The target was thiamine biosynthesis protein ThiS from Alphaproteobacteria.

Target sequence: MFKKICIVNGNEFQINQTEFHLEDLVDKFMEDKNIKVAVAVNNKLVVKSEWKKKKIFNGDIIEIVQPFFGG

Starting nanobody (both chains numbered sequentially): QVQLVESGGGVVQAGGSLRLSCAASGSTDSIKAMAWYRQAPGNVRRLVAAISTADGRTNYEDSVRGRFTISRDNAENTVSLQMNSLKPEDTAIYYCNVLTLSRSTGVQYLSWGQGTQVTVSS

This is the structural model for those sequences.
């Protein structure tokens, strides 16, 4: 049985699904979905319109942070 | 690619001041914004302040507004954080962060420094 592990804000997160997308990860991480965040995968910013289709792979490094500017 | 080096951290008494500096090198003409984030033990990394390279617009976390000042030097390669009226709750690792834009792809990137410890004793 193989398990996928990604790093979210420096912490290991285990993915048990064959197909797991960035939106799913952000939804699990964010308690309040109205809070705006900037999200990067391997240092590359991913705009919100792309979160649903951005696949997450074993070893991916995800940063979910406050954006530089409000809005 | 941009390399970042933070400096200026240390131990200071409550009410004191520190100035953090972050020197950027490499492809620095691609930098669109620079920021400081901080991470206290057991907490997530949070924005402290940001500055735009285009128009100098700034943003501050509410808890530091009026006490901290983010600035860039004339060469556009260094961002500083002047921290006044420091409180114990300002104790954290402070990270420099820059937003860059690849002109060839239109993709934006975040680059982080190594962090510098700030400890405010009461």
């Amino acid at each position: 049985m193989f398990k996928k592990i990604c790093i979210v804000n420096g912490n290991e997160f285990q993915i048990n699904q064959t197909e797991f997308h960035l939106e799913d990860l952000v939804d699990k991480f964010m308690e309040d979905k109205n809070i705006k965040v900037a999200v990067a995968v391997n240092n590359k910013l991913v705009v919100k319109s792309e979160w649903k289709k951005k696949k997450i792979f074993n070893g991916d490094i995800i940063e979910i942070v406050q954006p530089f500017f409000g809005g | 690619q941009v390399q970042l080096v933070e400096s200026g951290g240390g131990v200071v008494q409550a009410g004191g001041s520190l100035r953090l500096s972050c020197a950027a090198s490499g492809s620095t003409d691609s930098i669109k914004a620079m920021a400081w984030y901080r991470q206290a033990p057991g907490n997530v990394r949070r924005l402290v302040a940001a500055i735009s390279t285009a128009d100098g617009r700034t943003n501050y976390e509410d808890s530091v507004r009026g006490r901290f000042t983010i600035s860039r030097d004339n060469a556009e390669n260094t961002v500083s954080l002047q921290m006044n009226s420091l409180k114990p709750e300002d104790t954290a690792i402070y990270y420099c962060n820059v937003l860059t834009l690849s002109r060839s792809t239109g993709v934006q990137y975040l680059s982080w420094g190594q962090g510098t410890q700030v400890t405010v004793s009461s």

All structures and binding outcomes here were computed, and none came from an assay.

## Trial 1: Leu110

The mutation p.Leu110Phe altered the binder's CDR3, where leucine touched target Leu45 and Phe68 and shared a backbone hydrogen bond with target Asn43. The variant's predicted grip tightened, and it became the parent, the design on which further mutations were made.

Phenylalanine kept these contacts and added target Ala40 and Val65, while binder Trp112 switched from target Val65 to Glu63. The larger ring probably filled this hydrophobic patch better.

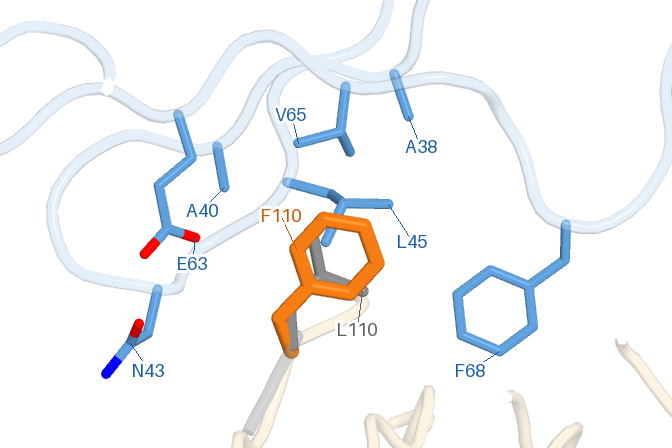
Position 110 in p.Leu110Phe (old side chain gray, new orange), with target residues in blue, including Ala40, Leu45, Val65 and Phe68. The close-ups each come from a single predicted structure, whose polar contacts are dashed; the text goes by what most predictions agree on, which may be fewer bonds.

## Trial 2: Val107

In CDR3, p.Val107Asn replaced a valine lying against target Lys44. Introducing it increased predicted affinity, and this variant became the parent.

Asparagine touched the same lysine. A polar amide may have suited a charged neighbor better, although no new contact explained the gain.

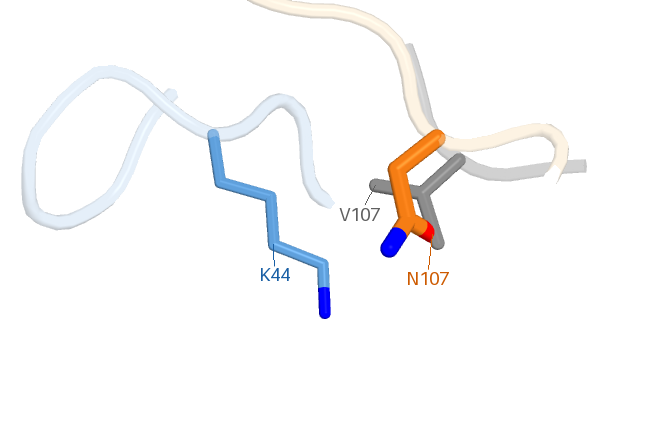
The p.Val107Asn site beside target Lys44.

## Trial 3: Leu101 and Phe110

Here p.Leu101Gly changed a CDR3 residue without lasting target contact, and p.Phe110Leu removed the ring from the hydrophobic patch. With both included, the binder was expected to underperform the parent, which was retained.

Glycine made no lasting contact either, and leucine lost target Ala40 and Val65. Undoing the first trial's gain probably contributed; glycine's effect was unresolved.

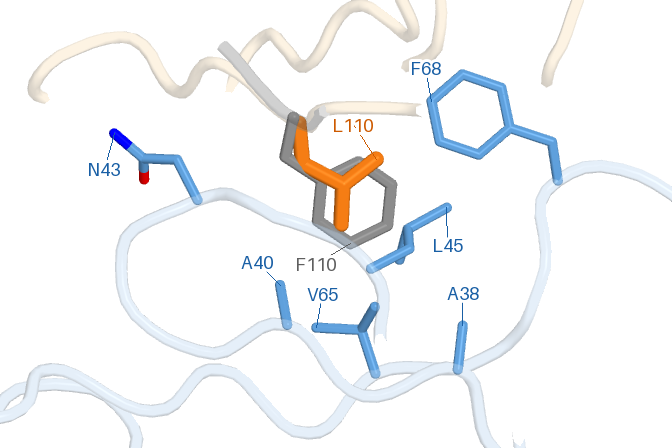
The p.Phe110Leu site with target Ala40, Leu45, Val65 and Phe68.

## Trial 4: Ala33 and Tyr109

In CDR1, p.Ala33Pro replaced a contact with target Phe68; in CDR3, p.Tyr109Phe altered a contact with target Asn43 and Lys44. Should both be made, recognition was predicted to deteriorate sharply. Neither was kept.

The complex could not be modelled reliably. Proline's backbone constraint, the missing hydroxyl, or both might have been responsible.

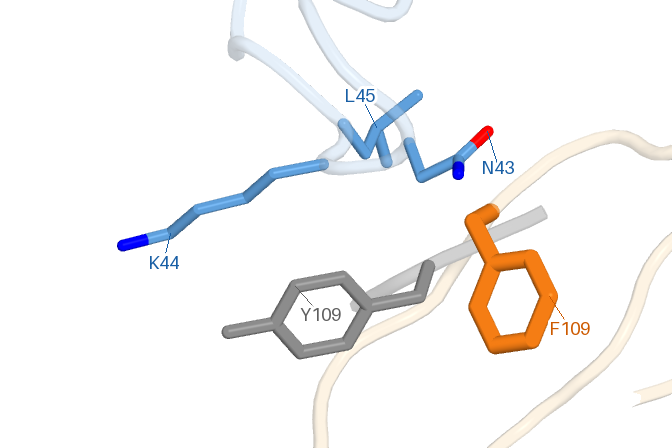
The p.Tyr109Phe site with target Asn43, Lys44 and Leu45.

## Trial 5: Tyr109

The mutation p.Tyr109Arg replaced the tyrosine alongside target Asn43 and Lys44. The modelled grip loosened greatly, and the parent stood.

Arginine touched only Asn43, perhaps because its positive charge was unwelcome near the lysine.

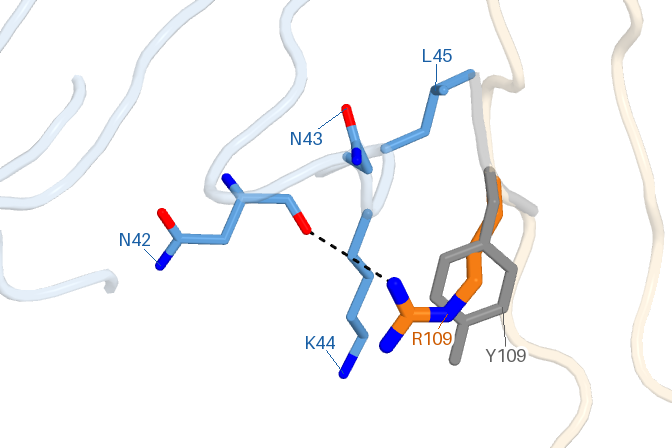
The p.Tyr109Arg site with target Asn43 and Lys44.

## Trial 6: Val98 and Phe110

In CDR3, p.Val98Tyr enlarged a residue that grazed target Phe68, and p.Phe110Val shrank the one filling the hydrophobic patch. Introducing them greatly decreased predicted affinity, and both were dropped.

No dependable binding arrangement emerged. Crowding by tyrosine and underfilling by valine were both plausible.

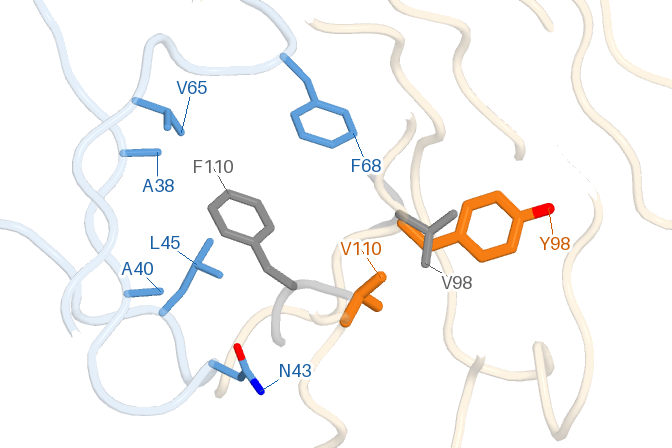
The p.Val98Tyr and p.Phe110Val variant laid onto the parent's pose, with target Ala40, Leu45, Val65 and Phe68.

## Trial 7: Gln108 and Phe110

The CDR3 mutation p.Gln108Val changed a residue that touched target Leu45 and hydrogen-bonded to it through the backbone; p.Phe110Ser removed the neighboring ring. With both, the binder was expected to fall far below the parent, which remained.

The binder docked differently. Val108 bonded to target Asn43 and touched Leu45 and Phe69, while Ser110 hydrogen-bonded to target Glu63. These bonds apparently could not replace the original backbone pairing and hydrophobic burial.

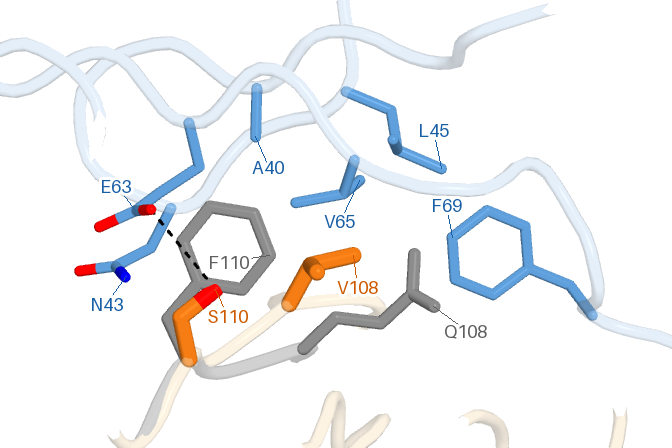
The p.Gln108Val and p.Phe110Ser sites, with the parent laid onto the new pose, near target Asn43, Leu45, Glu63 and Phe69.

## Trial 8: Arg57

In CDR2, p.Arg57Lys replaced an arginine resting on target Phe69. Recognition was predicted to continue essentially unaltered, so arginine stayed.

Lysine preserved the contact, probably because either long, positively charged side chain could lie against an aromatic ring.

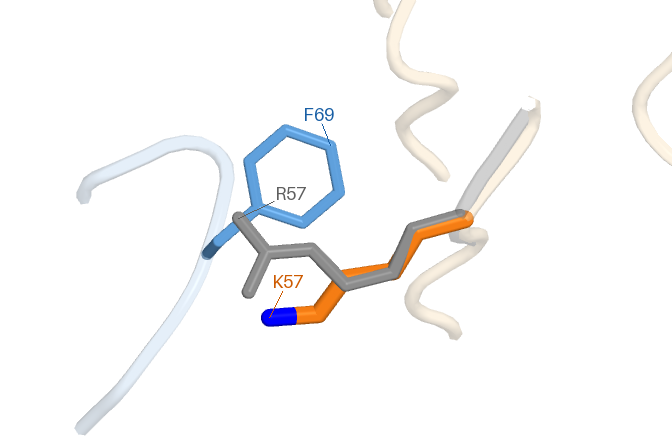
The p.Arg57Lys site beside target Phe69.

## Trial 9: Leu99

In CDR3, p.Leu99Lys replaced a leucine touching target Leu45 and Phe68. The predicted grip neither tightened nor loosened appreciably, and the parent was kept.

Lysine lost Leu45 but retained Phe68. Its hydrocarbon stem may have substituted adequately for leucine.

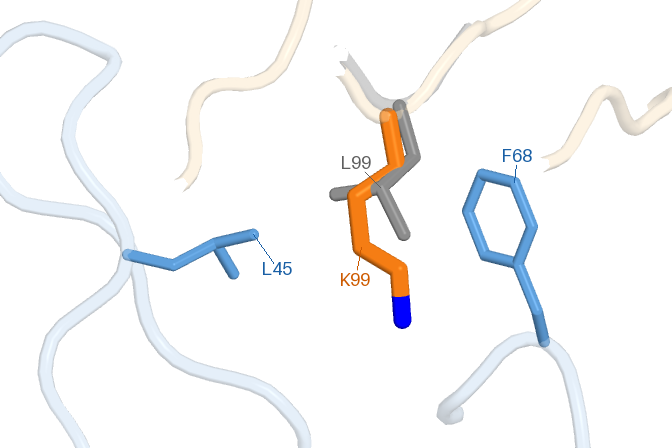
The p.Leu99Lys site with target Leu45 and Phe68.

## Trial 10: Leu99 and Leu101

The mutation p.Leu99Ile reshaped that contact with target Leu45 and Phe68, while p.Leu101Val shortened a residue without stable target contact. Introducing the pair increased computed affinity, and both entered the parent.

Isoleucine kept both contacts and valine gained none, leaving the improvement unexplained. Branching near the backbone might have steadied CDR3, but neither mutation could be credited individually.

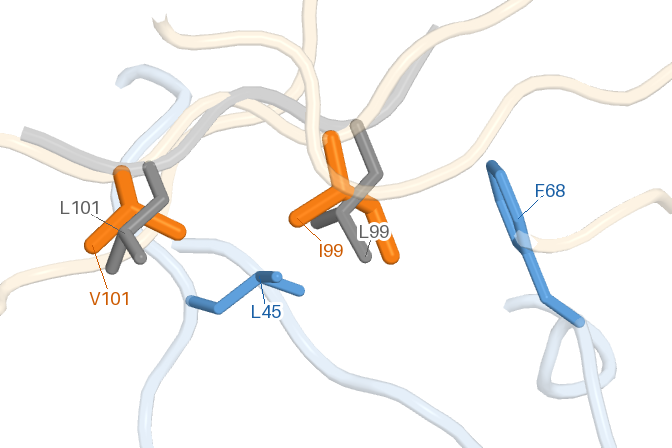
The p.Leu99Ile and p.Leu101Val sites with target Leu45 and Phe68.

## Trial 11: Asn97

In CDR3, p.Asn97His enlarged a residue touching target Phe68. With it, the binder was expected to underperform the parent badly, and asparagine was retained.

Histidine still touched Phe68, but binder Phe110 exchanged that partner for target Ala38 and Glu63. Binder Ile99 lost target Leu45, and binder Trp112 gained target Val65. The bulkier ring seemed to displace its neighbors.

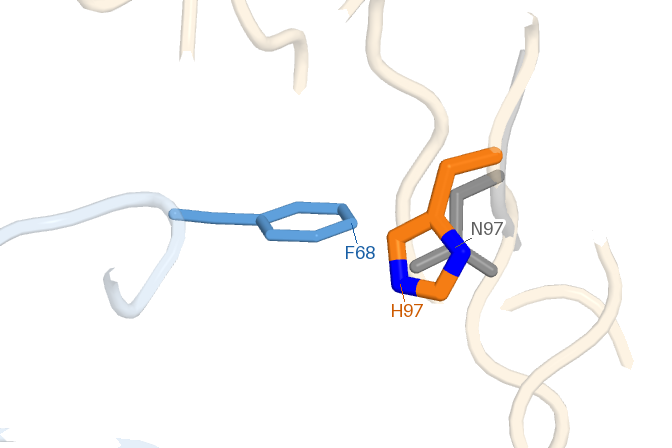
The p.Asn97His site beside target Phe68.

## Trial 12: Arg57 and Tyr109

Here p.Arg57Asp reversed the charge against target Phe69, and p.Tyr109Phe removed the hydroxyl from the residue touching target Asn43 and Lys44. Should both be made, recognition was predicted to worsen greatly. Both were discarded.

The short aspartate only brushed Phe69, and phenylalanine lost Asn43. Either loss could have mattered, since neither mutation was tested alone.

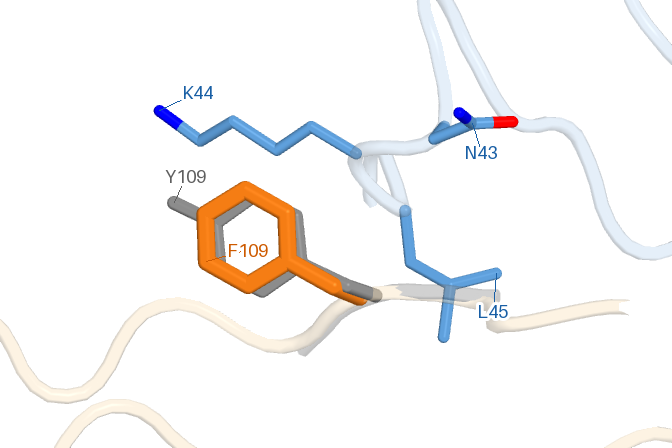
The p.Tyr109Phe site with target Asn43 and Lys44.

## Trial 13: Ser52

In CDR2, p.Ser52Tyr enlarged a small residue touching target Phe69. The modelled grip loosened markedly, so serine stayed.

Tyrosine touched Phe69, but binder Ala50 and Arg57 no longer did, and binder Phe110 lost target Phe68. The added ring probably crowded space that the target's rings needed.

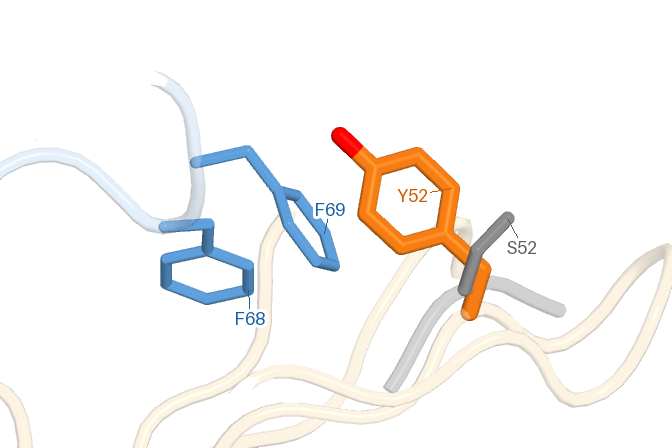
The p.Ser52Tyr site with target Phe68 and Phe69.

## Trial 14: Ala35 and Phe110

In CDR1, p.Ala35Trp enlarged a contact with target Phe68, while p.Phe110Met put a flexible chain into the hydrophobic patch. Introducing both sharply decreased predicted affinity, and neither was adopted.

The binder shifted. Trp35 touched target Phe68, but binder residues 33, 37 and 110 lost it, and binder Leu47 lost its hydrogen bond to target Gln66. New contacts, including a salt bridge from binder Arg45 to target Glu63, did not compensate. Tryptophan may have obstructed the pocket, although methionine's share was unknown.

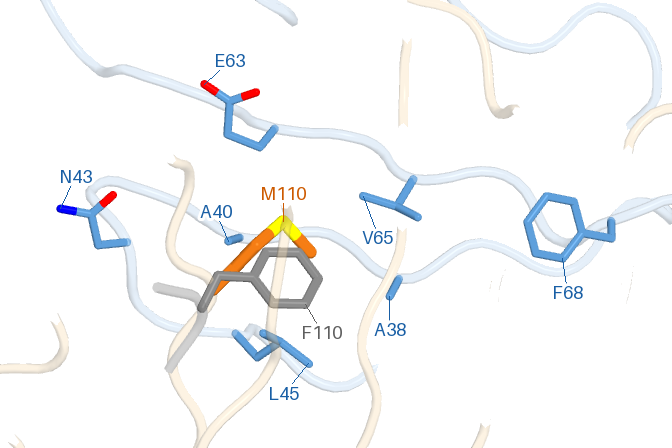
The p.Phe110Met site with target Ala40, Leu45, Glu63, Val65 and Phe68.

## Trial 15: Tyr109

The mutation p.Tyr109Met replaced the ring against target Asn43 and Lys44. With it included, the binder was expected to trail the parent, which was kept.

Methionine preserved both contacts, so these did not explain the decline. Every replacement tried here belonged to a poorer design, suggesting that tyrosine's combination of ring and hydroxyl suited this polar loop.

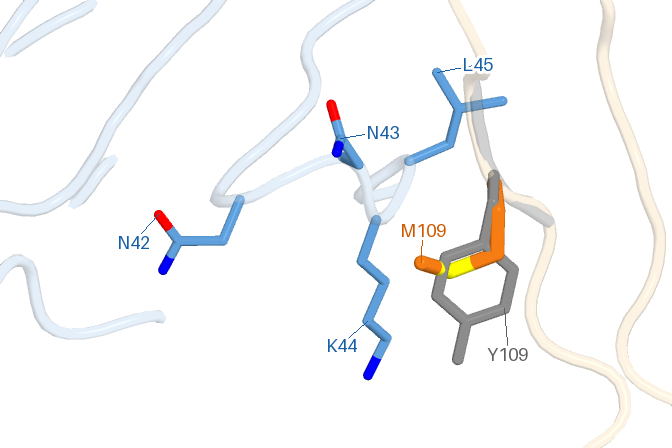
The p.Tyr109Met site with target Asn43 and Lys44.

## Trial 16: Ala50

In CDR2, p.Ala50Pro changed a residue touching target Phe68 and Phe69. Recognition was predicted to deteriorate should it be made, and alanine stayed.

Proline kept both contacts, but binder Asn59 lost target Phe69 and its hydrogen bond to the Phe68 backbone. Binder Phe110 also lost Phe68. Proline, rigid and lacking an amide hydrogen, may have distorted the site.

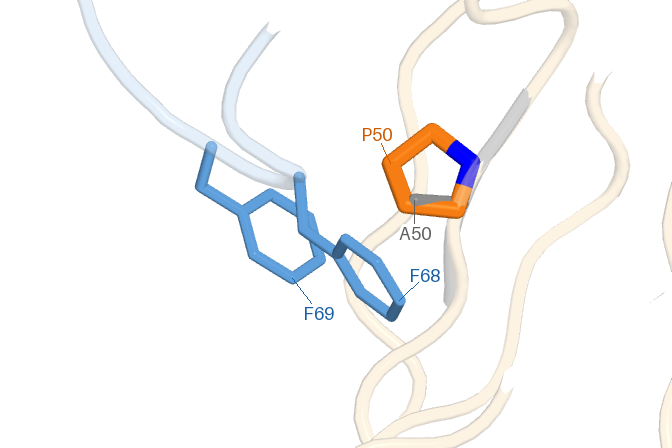
The p.Ala50Pro site with target Phe68 and Phe69.

## Trial 17: Thr58

In CDR2, p.Thr58Ala trimmed a residue that only skimmed target Phe69. The predicted grip loosened greatly, and the parent remained.

Alanine had no persistent target contact, binder Arg57 lost target Phe69, and binder Phe110 lost target Phe68. Threonine may have supported the shape of CDR2, since its own slight contact hardly explained so large an effect.

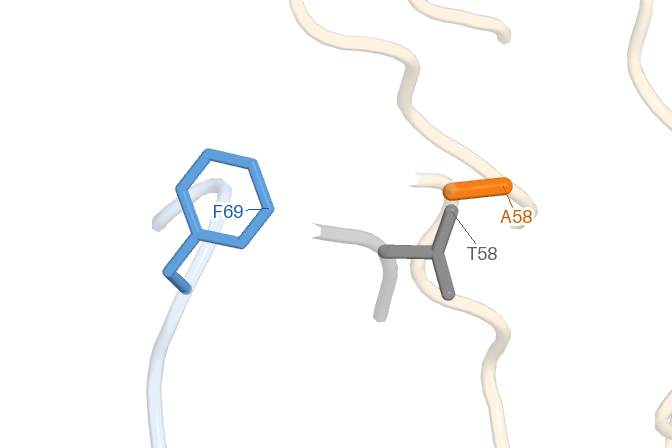
The p.Thr58Ala site near target Phe69.

## The final design

The best design, from trial 10, carried p.Leu99Ile, p.Leu101Val, p.Val107Asn and p.Leu110Phe. It was predicted to bind far better than the starting nanobody, with a confidently modelled interface.

Final sequence: QVQLVESGGGVVQAGGSLRLSCAASGSTDSIKAMAWYRQAPGNVRRLVAAISTADGRTNYEDSVRGRFTISRDNAENTVSLQMNSLKPEDTAIYYCNVITVSRSTGNQYFSWGQGTQVTVSS

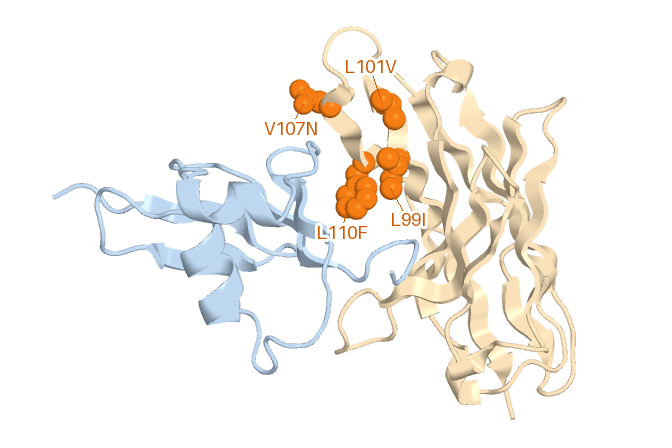
The final complex, with the target pale blue, the binder pale orange and the mutated side chains as orange spheres.

The predictions favored a binder that left room for target Phe68 and Phe69. Small Ala33, Ala35, Ala50 and Ser52, together with Asn97, accommodated these rings, while arginine or lysine at binder position 57 lay against Phe69. Binder Tyr37, Leu47 and Asn59 added contacts and hydrogen bonds to target Gln66 and Phe68.

In CDR3, the models favored phenylalanine at 110 against target Ala40, Leu45, Val65 and Phe68, with the backbones of binder residues 108 and 110 bonded to target Leu45 and Asn43. Polar Asn107 and Tyr109 suited the loop around target Lys44. Position 99 tolerated several side chains, with isoleucine favored in combination with Val101.

The predictions argued against added bulk at binder positions 52 and 97, proline at 50, trimming Thr58, replacing Tyr109 and giving up the ring at 110.